# Tuning a minibinder against the flagellar export chaperone FliS

Target, FliS from Nitrospirota (possibly one domain of the protein): MQEQELSSPDVNELNRIKTILMLYEGASNFTKIARKKMEVGDSIGRSHYIGKTSAIIRELSNSLTMDGGDISRNLRNLYDFVHGCLHKAETQNDTKALDEAEKVIEILRSAWKELSSKN

Starting binder, 90 residues: MSAAKLALLTLKYMPSPRYLAGAVFLLMYDLVVRKGKITPEDIEKAKRYFRELMEAAGVSPEEAEREFEELLERERKEYEDYFEKKKKKA

Predicted complex (target, then binder):
């Protein structure tokens, strides 16, 4: 047997976890860049990198489809909260709102990192 | 409820990873732009990775190619507009 297919359930699940971790890390980095732009009064940079953050969060939200229930409701609330915070940060130059979005993004990243370590 | 248990439960209800491919490309393109130059090799690497993710999601090679080209053109235009605005603000 030359090479096992990459379609094995364990391999595919690990790759998905790693991909999701990469996306949350990227979103967190985008918020850090946006914060720097806000600190120096670069409104064009602020809008660009908050937009990049929002795009990543939207794709993550679209990748999760939940039937009704507590988990689905909690995730929707978290994504809605993040999008609201990013909107305020962009339109009102609100660094506190950006910090709140980053906190939620980091909580989610931490949860997926813990999953990959089987803790 | 622990964070790991929450993530396990959300994995159970996760749909096709198709949307992940687009988000990965957005990240890769930004990294390439920020290193200062975009080479054809960078684009081919991103294309191969995008195609692998789309294939894992059951998307045909033809559709994956079409979506990649749409994403690439959109990101090129977005960054061109971004840099043009930055130049003109002086």
């Amino acid at each position: 047997m030359q090479e096992q297919e990459l379609s094995s359930p364990d391999v595919n699940e690990l790759n998905r976890i790693k991909t999701i971790l990469m996306l949350y890390e990227g979103a967190s980095n985008f918020t850090k860049i946006a914060r720097k732009k806000m600190e120096v009064g670069d409104s064009i940079g602020r809008s660009h990198y908050i937009g990049k953050t929002s795009a990543i969060i939207r794709e993550l939200s679209n990748s999760l489809t939940m039937d009704g229930g507590d988990i689905s409701r909690n995730l929707r609330n978290l994504y809605d909260f993040v999008h609201g915070c990013l909107h305020k940060a962009e339109t009102q130059n609100d660094t506190k709102a950006l910090d709140e979005a980053e906190k939620v993004i980091e909580i989610l990243r931490s949860a997926w990192k813990e999953l990959s370590s089987k803790n | 409820m622990s964070a790991a248990k929450l993530a396990l439960l959300t994995l159970k209800y996760m749909p096709s990873p198709r949307y992940l491919a687009g988000a990965v490309f957005l990240l890769m393109y930004d990294l390439v732009v920020r290193k200062g130059k975009i080479t054809p090799e960078d684009i081919e690497k991103a294309k191969r990775y995008f195609r692998e993710l789309m294939e894992a999601a059951g998307v045909s090679p033809e559709e994956a190619e079409r979506e990649f080209e749409e994403l690439l053109e959109r990101e090129r235009k977005e960054y061109e507009d971004y840099f043009e605005k930055k130049k003109k603000k002086a």

The site is mostly helical. The binder's helix 1 lies against target A111, W112 and L115, and the loop after it runs past target S63 to T65. Helix 2 covers a largely hydrophobic stretch around target L23 and F30, and helix 4 meets target I44, H48 and K52.

Every structure and outcome here is an in silico prediction, not a measurement. Each variant is built on and compared with the reference, the best design so far, and mutations always name binder residues.

## 1. P17L

P17L leaves predicted affinity about the same. The proline in helix 2 only grazes target R16, whereas leucine packs against it. The added contact brings no evident benefit, so the starting design remains the reference.

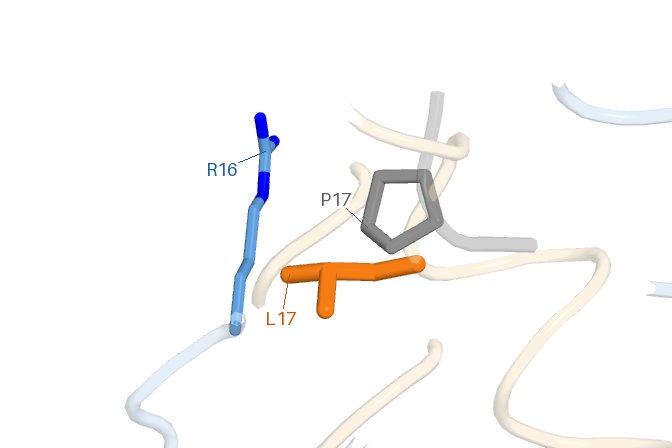
P17L beside target R16, with the old side chain in gray, the new one in orange and target residues in blue. Here and below, any dashes link polar atoms that lie close in one sampled model; the description keeps to bonds found in a majority of the models.

## 2. R34Q and K85Y

With R34Q and K85Y, predicted binding is much weaker. In the reference, R34 in helix 2 brushes target I33 and Y49, and K85 in helix 4 rests on target I44. The variant cannot be placed reliably, so its contacts are unknown. Both mutations remove a positive charge, but their effects cannot be separated.

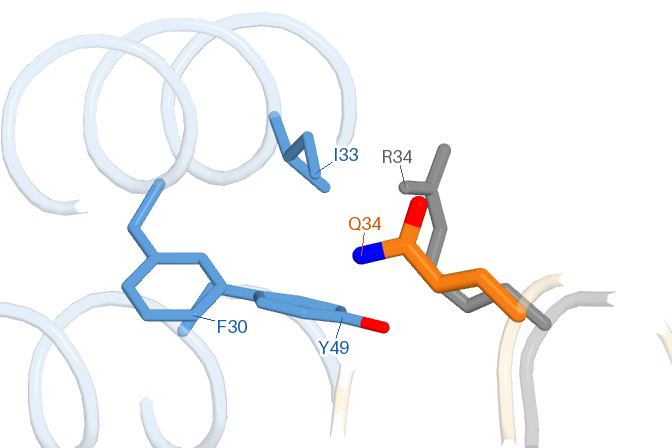
R34Q with target F30, I33 and Y49.

## 3. T10A and F83E

T10A with F83E lowers predicted affinity. T10 in helix 1 packs against target L75, while the shorter alanine only skims target I71, L75 and W112. Position 83 has no stable target contact either way. Elsewhere, binder M14 leaves target I20 and binder K86 loses its salt bridge to target D42. Thinner packing could be responsible, but so could a disturbance of the binder's fold by F83E.

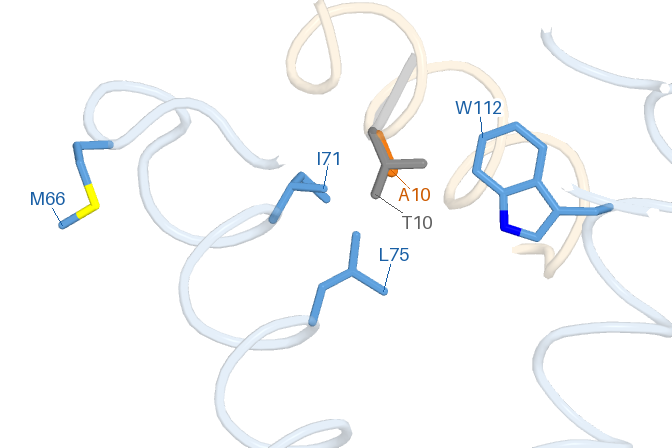
T10A with target M66, I71, L75 and W112.

## 4. K85R

K85R makes no real difference to predicted binding. Arginine lies against target I44 as lysine does, and binder R34 settles onto target I33. Either long, positively charged side chain seems to serve, and the reference keeps lysine.

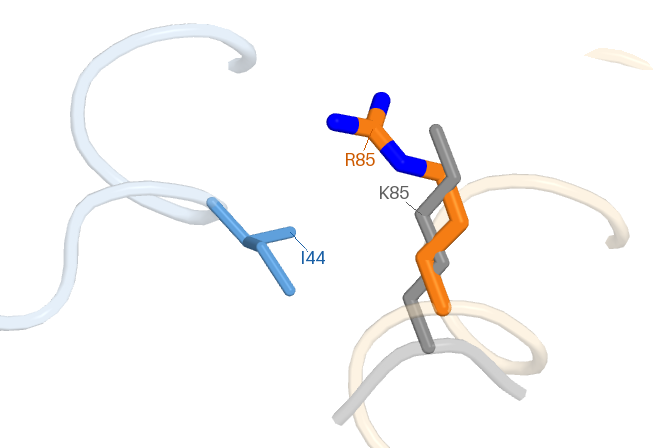
K85R beside target I44.

## 5. K89L

Predicted affinity is essentially unchanged by K89L, which is not kept. At the end of helix 4, both residues contact target I44, suggesting that lysine's aliphatic stem already supplies what leucine offers.

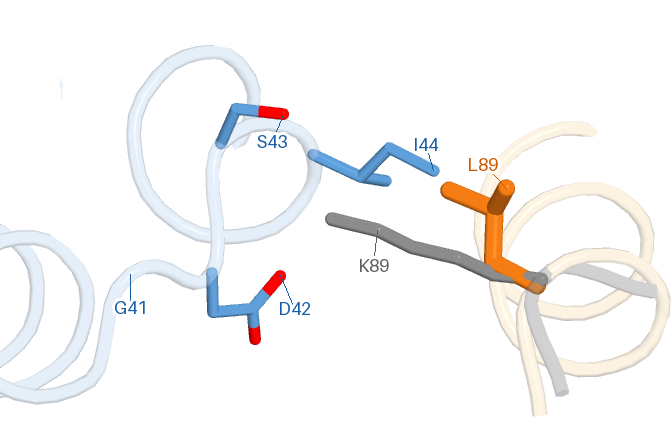
K89L with target G41, D42, S43 and I44.

## 6. Y13A and A56E

Y13A and A56E together give stronger predicted binding and enter the reference. Y13 in helix 1 makes only glancing contact with target T65, whereas alanine sits against target M66. In helix 3, A56 has no steady partner, but glutamate forms a salt bridge with target R16. Binder L8 also picks up target L6 and P9, and binder L9 picks up target L6. Less bulk and a complementary charge could each help.

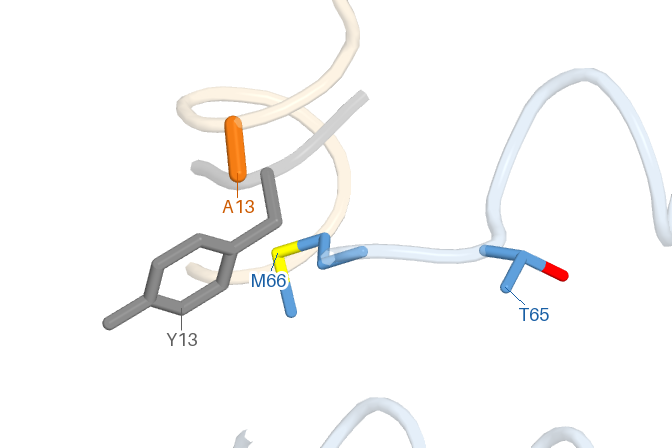
Y13A with target T65 and M66.

## 7. A4S and A23V

Predicted affinity is far lower with A4S and A23V. Serine in helix 1 hydrogen bonds to target E114 but gives up alanine's contact with target L115. Valine in helix 2 keeps target L23 and E59 and adds I56, while binder L8 and L9 lose the contacts they just gained. A branched side chain may crowd the spot where A23 fits, although A4S could also contribute.

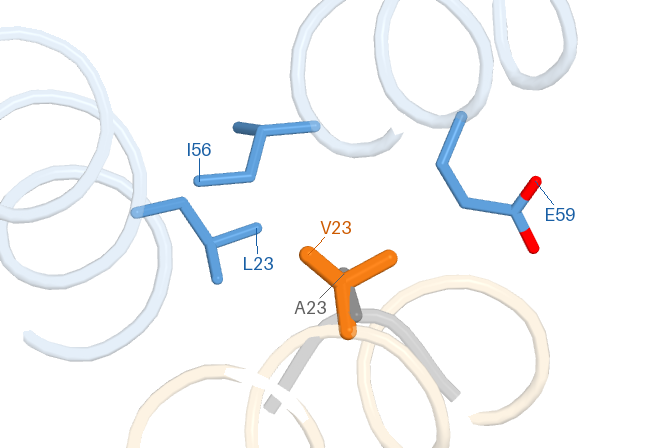
A23V with target L23, I56 and E59.

## 8. G22I

G22I raises predicted affinity and is carried forward. Glycine in helix 2 makes no lasting target contact, while isoleucine packs against target E59, presumably along its aliphatic part. Binder A4 also reaches target K118, binder P15 contacts target T65, and the backbone of binder M14 hydrogen bonds to target R16. This mutation acts alone, probably by filling a gap and perhaps by steadying the helix.

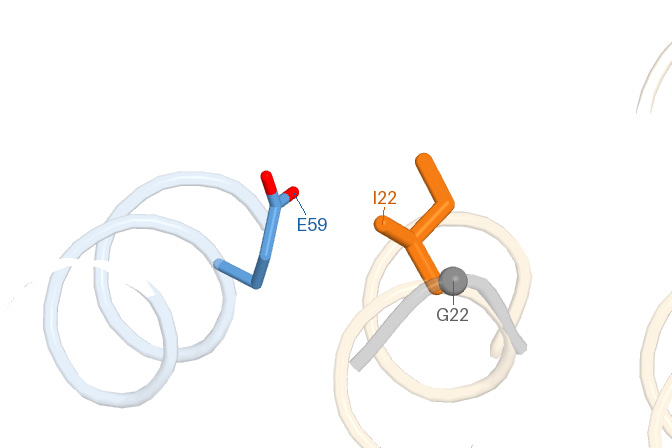
G22I beside target E59.

## 9. A13K and K86G

A13K with K86G makes predicted binding far weaker. In the reference, A13 lies lightly against target T65 and S72. K86 in helix 4 packs on target I44 and pairs with target D42, despite the like charge of target K37 nearby. No dependable pose emerges for the variant. Restored bulk at 13 and the loss of the lysine at 86 are both plausible causes.

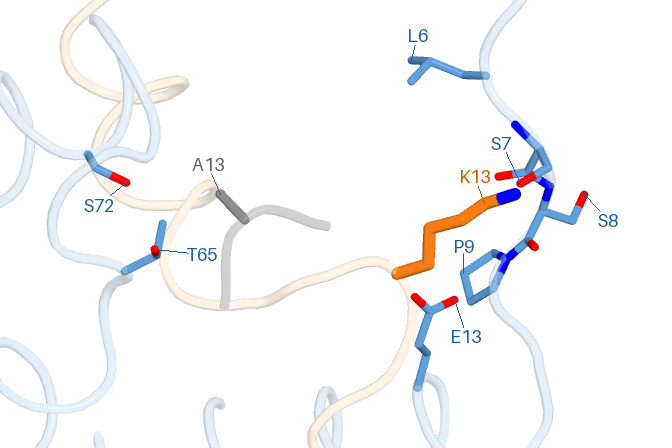
A13K, with the variant overlaid on the earlier design's pose, near target L6 to P9, E13, T65 and S72.

## 10. L8E and P15G

The variant carrying L8E and P15G has higher predicted affinity and becomes the reference. Glutamate in helix 1 keeps leucine's contact with target L115 but releases target L6 and P9. In the loop, proline's packing on target T65 gives way to a backbone-to-backbone hydrogen bond between glycine and target S63. Glycine's flexibility and free amide may let the loop fit better, though the pair is not separated. The gain comes despite losing the salt bridge from binder K12 to target E13 and the bond from binder M14 to target R16.

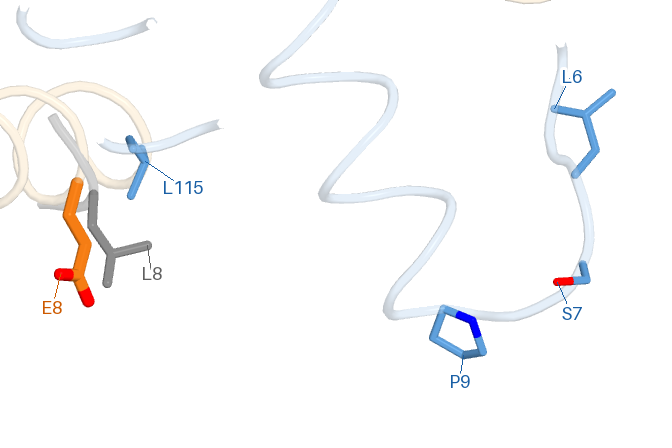
L8E with target L6, S7, P9 and L115.

## 11. M14L and Y49V

M14L and Y49V weaken predicted binding. In the loop, leucine keeps methionine's contact with target I20 and adds target R16 and S63. In helix 3, valine loses the hydrogen bond from binder Y49 to target T19 and makes no steady contact. Binder L26 and L27 gain target I56, yet the extra packing does not compensate. The missing hydroxyl may matter, as may leucine's different shape.

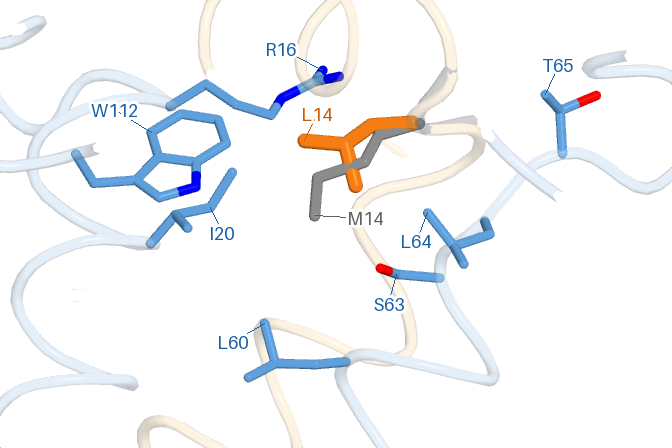
M14L with target R16, I20, L60, S63, L64, T65 and W112.

## 12. P17V and Y79A

Predicted affinity falls sharply with P17V and Y79A. Valine contacts target R16 as proline does. Y79 in helix 4 both packs against and hydrogen bonds to target H48, and alanine does neither. Binder E78 also leaves H48, and binder D30 trades its hydrogen bond to target Y49 for contact with target K52. Losing the tyrosine looks the likelier cause, but P17V may share in it.

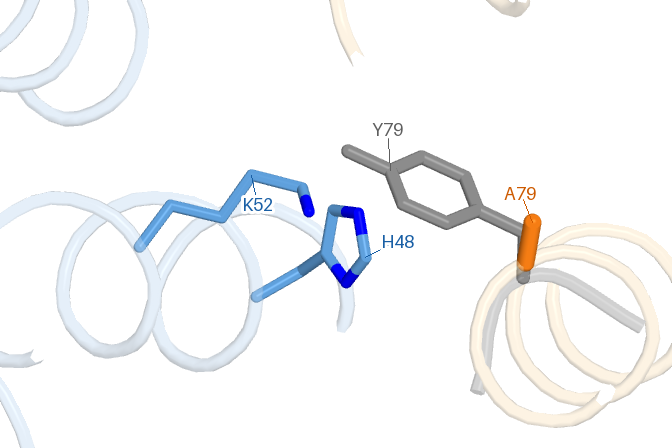
Y79A with target H48 and K52.

## 13. A3P and A7Y

With A3P and A7Y, both in helix 1, predicted affinity is lower. Proline loses alanine's contact with target A111 and only brushes target L115. A7 nestles among target A111, W112 and L115, whereas tyrosine keeps just L115 and reaches target I17. Binder A4 and T10 lose target E114 and L75, respectively, as though the helix has been displaced.

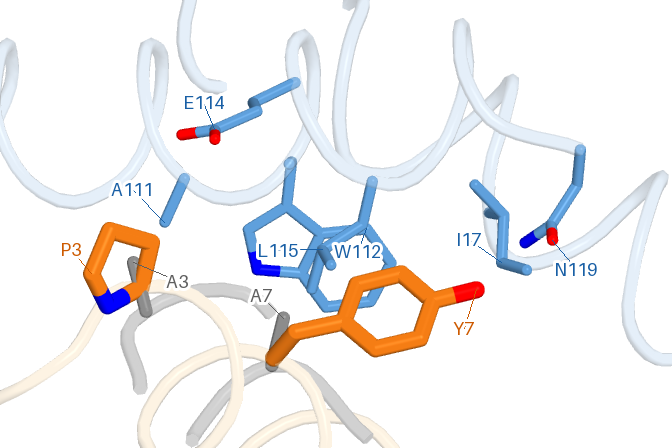
A7Y and A3P with target I17, A111, W112, E114, L115 and N119.

## 14. P17L

On the present reference, P17L gives weaker predicted binding. Both side chains pack against target R16, and binder M14, L20 and L26 even gain contacts, so the contacts do not explain the loss. The same mutation was neutral in the starting design. Perhaps proline's rigidity matters more now that position 15 is glycine.

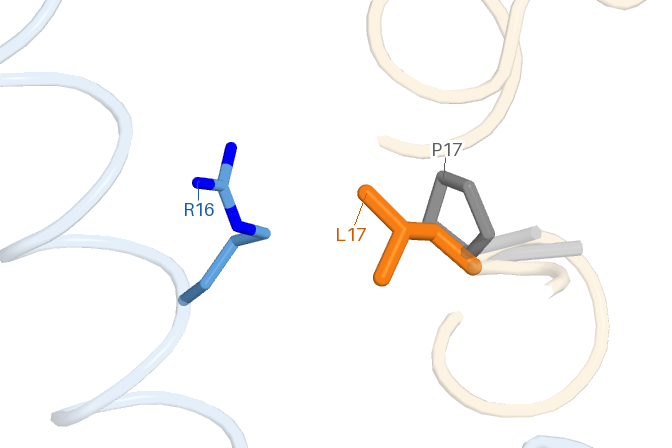
P17L beside target R16.

## 15. T10A and M14L

Combining T10A with M14L greatly lowers predicted affinity. In the reference, T10 contacts target L75 and W112, and M14 contacts target I20. The variant's pose is too uncertain to interpret. Each mutation has already appeared in a pair with weaker predicted binding, which suggests these side chains matter without isolating either.

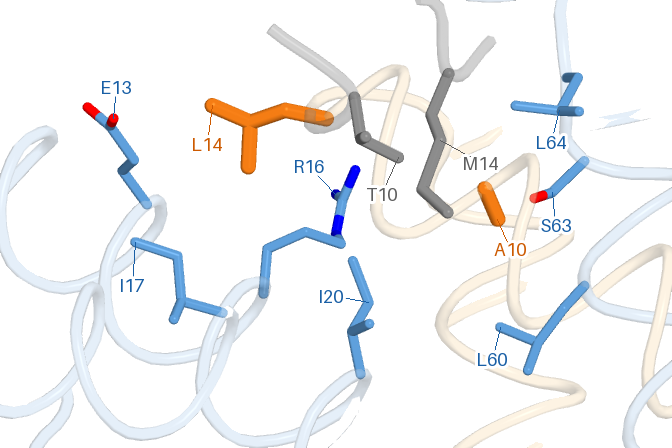
M14L and T10A, with the variant overlaid on the earlier design's pose, near target E13, R16, I17, I20, L60, S63 and L64.

## 16. K5E and A7Y

Predicted binding is weaker with K5E and A7Y. Position 5 in helix 1 makes no consistent target contact with either charge. Tyrosine at 7 exchanges target A111, W112 and L115 for I17, and binder A3 and A4 lose target A111 and E114. The resemblance to variant 13 suggests that the ring is too large here, although A7Y is never tried alone.

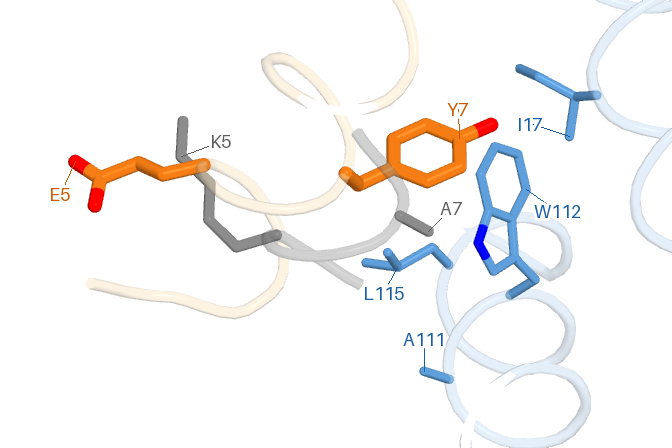
A7Y and K5E with target I17, A111, W112 and L115.

## 17. L26Y

L26Y leaves predicted affinity about level and is not adopted. Leucine in helix 2 only grazes target K52, A55 and I56, while tyrosine packs against A55 and I56. There seems to be room for a ring but little reward for it.

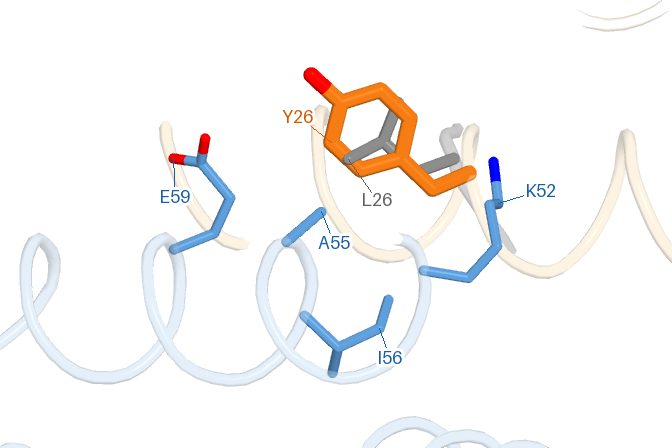
L26Y with target K52, A55, I56 and E59.

## The final design

The best design is variant 10, which carries L8E, Y13A, P15G, G22I and A56E. Its predicted binding is much stronger than that of the starting design, and its interface is modelled with confidence.

Final sequence: MSAAKLAELTLKAMGSPRYLAIAVFLLMYDLVVRKGKITPEDIEKAKRYFRELMEEAGVSPEEAEREFEELLERERKEYEDYFEKKKKKA

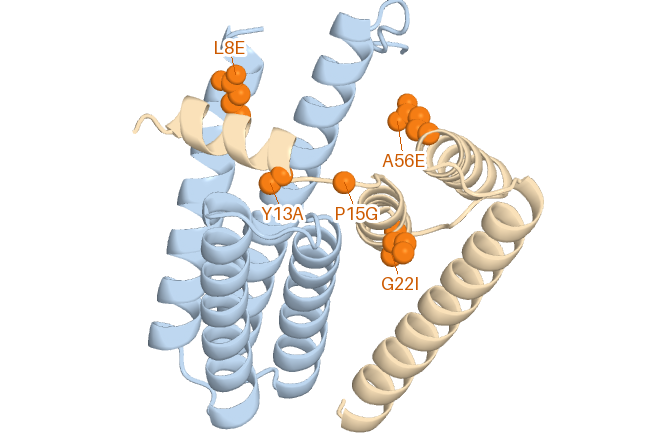
The final complex, with the target in pale blue, the binder in pale orange and side chains that differ from the start as orange spheres.

## What FliS wants from a binder

The predictions favor small side chains where the helices approach closely: binder A7 against target A111, W112 and L115, A23 against target L23 and E59, and alanine at 13. Binder T10, L11, M14, L20, V24 and L27 supply the surrounding packing. Isoleucine at 22, against target E59, is the one gain traced to a single mutation.

They also favor designs with well-placed polar groups: binder E56 opposite target R16, the G15 backbone bonded to target S63, binder Y49 bonded to target T19, Y79 on target H48 and K86 beside target D42. Most of this evidence comes from paired mutations, so individual contributions remain inferred.

The predictions argue against added bulk at binder positions 7, 13 and 23, against replacing P17 once G15 is present, and against changing T10 and M14 or trimming the polar side chains above. Positions 26, 85 and 89 each tolerate a substitution without gain, and extra contact alone is no guarantee of stronger predicted binding.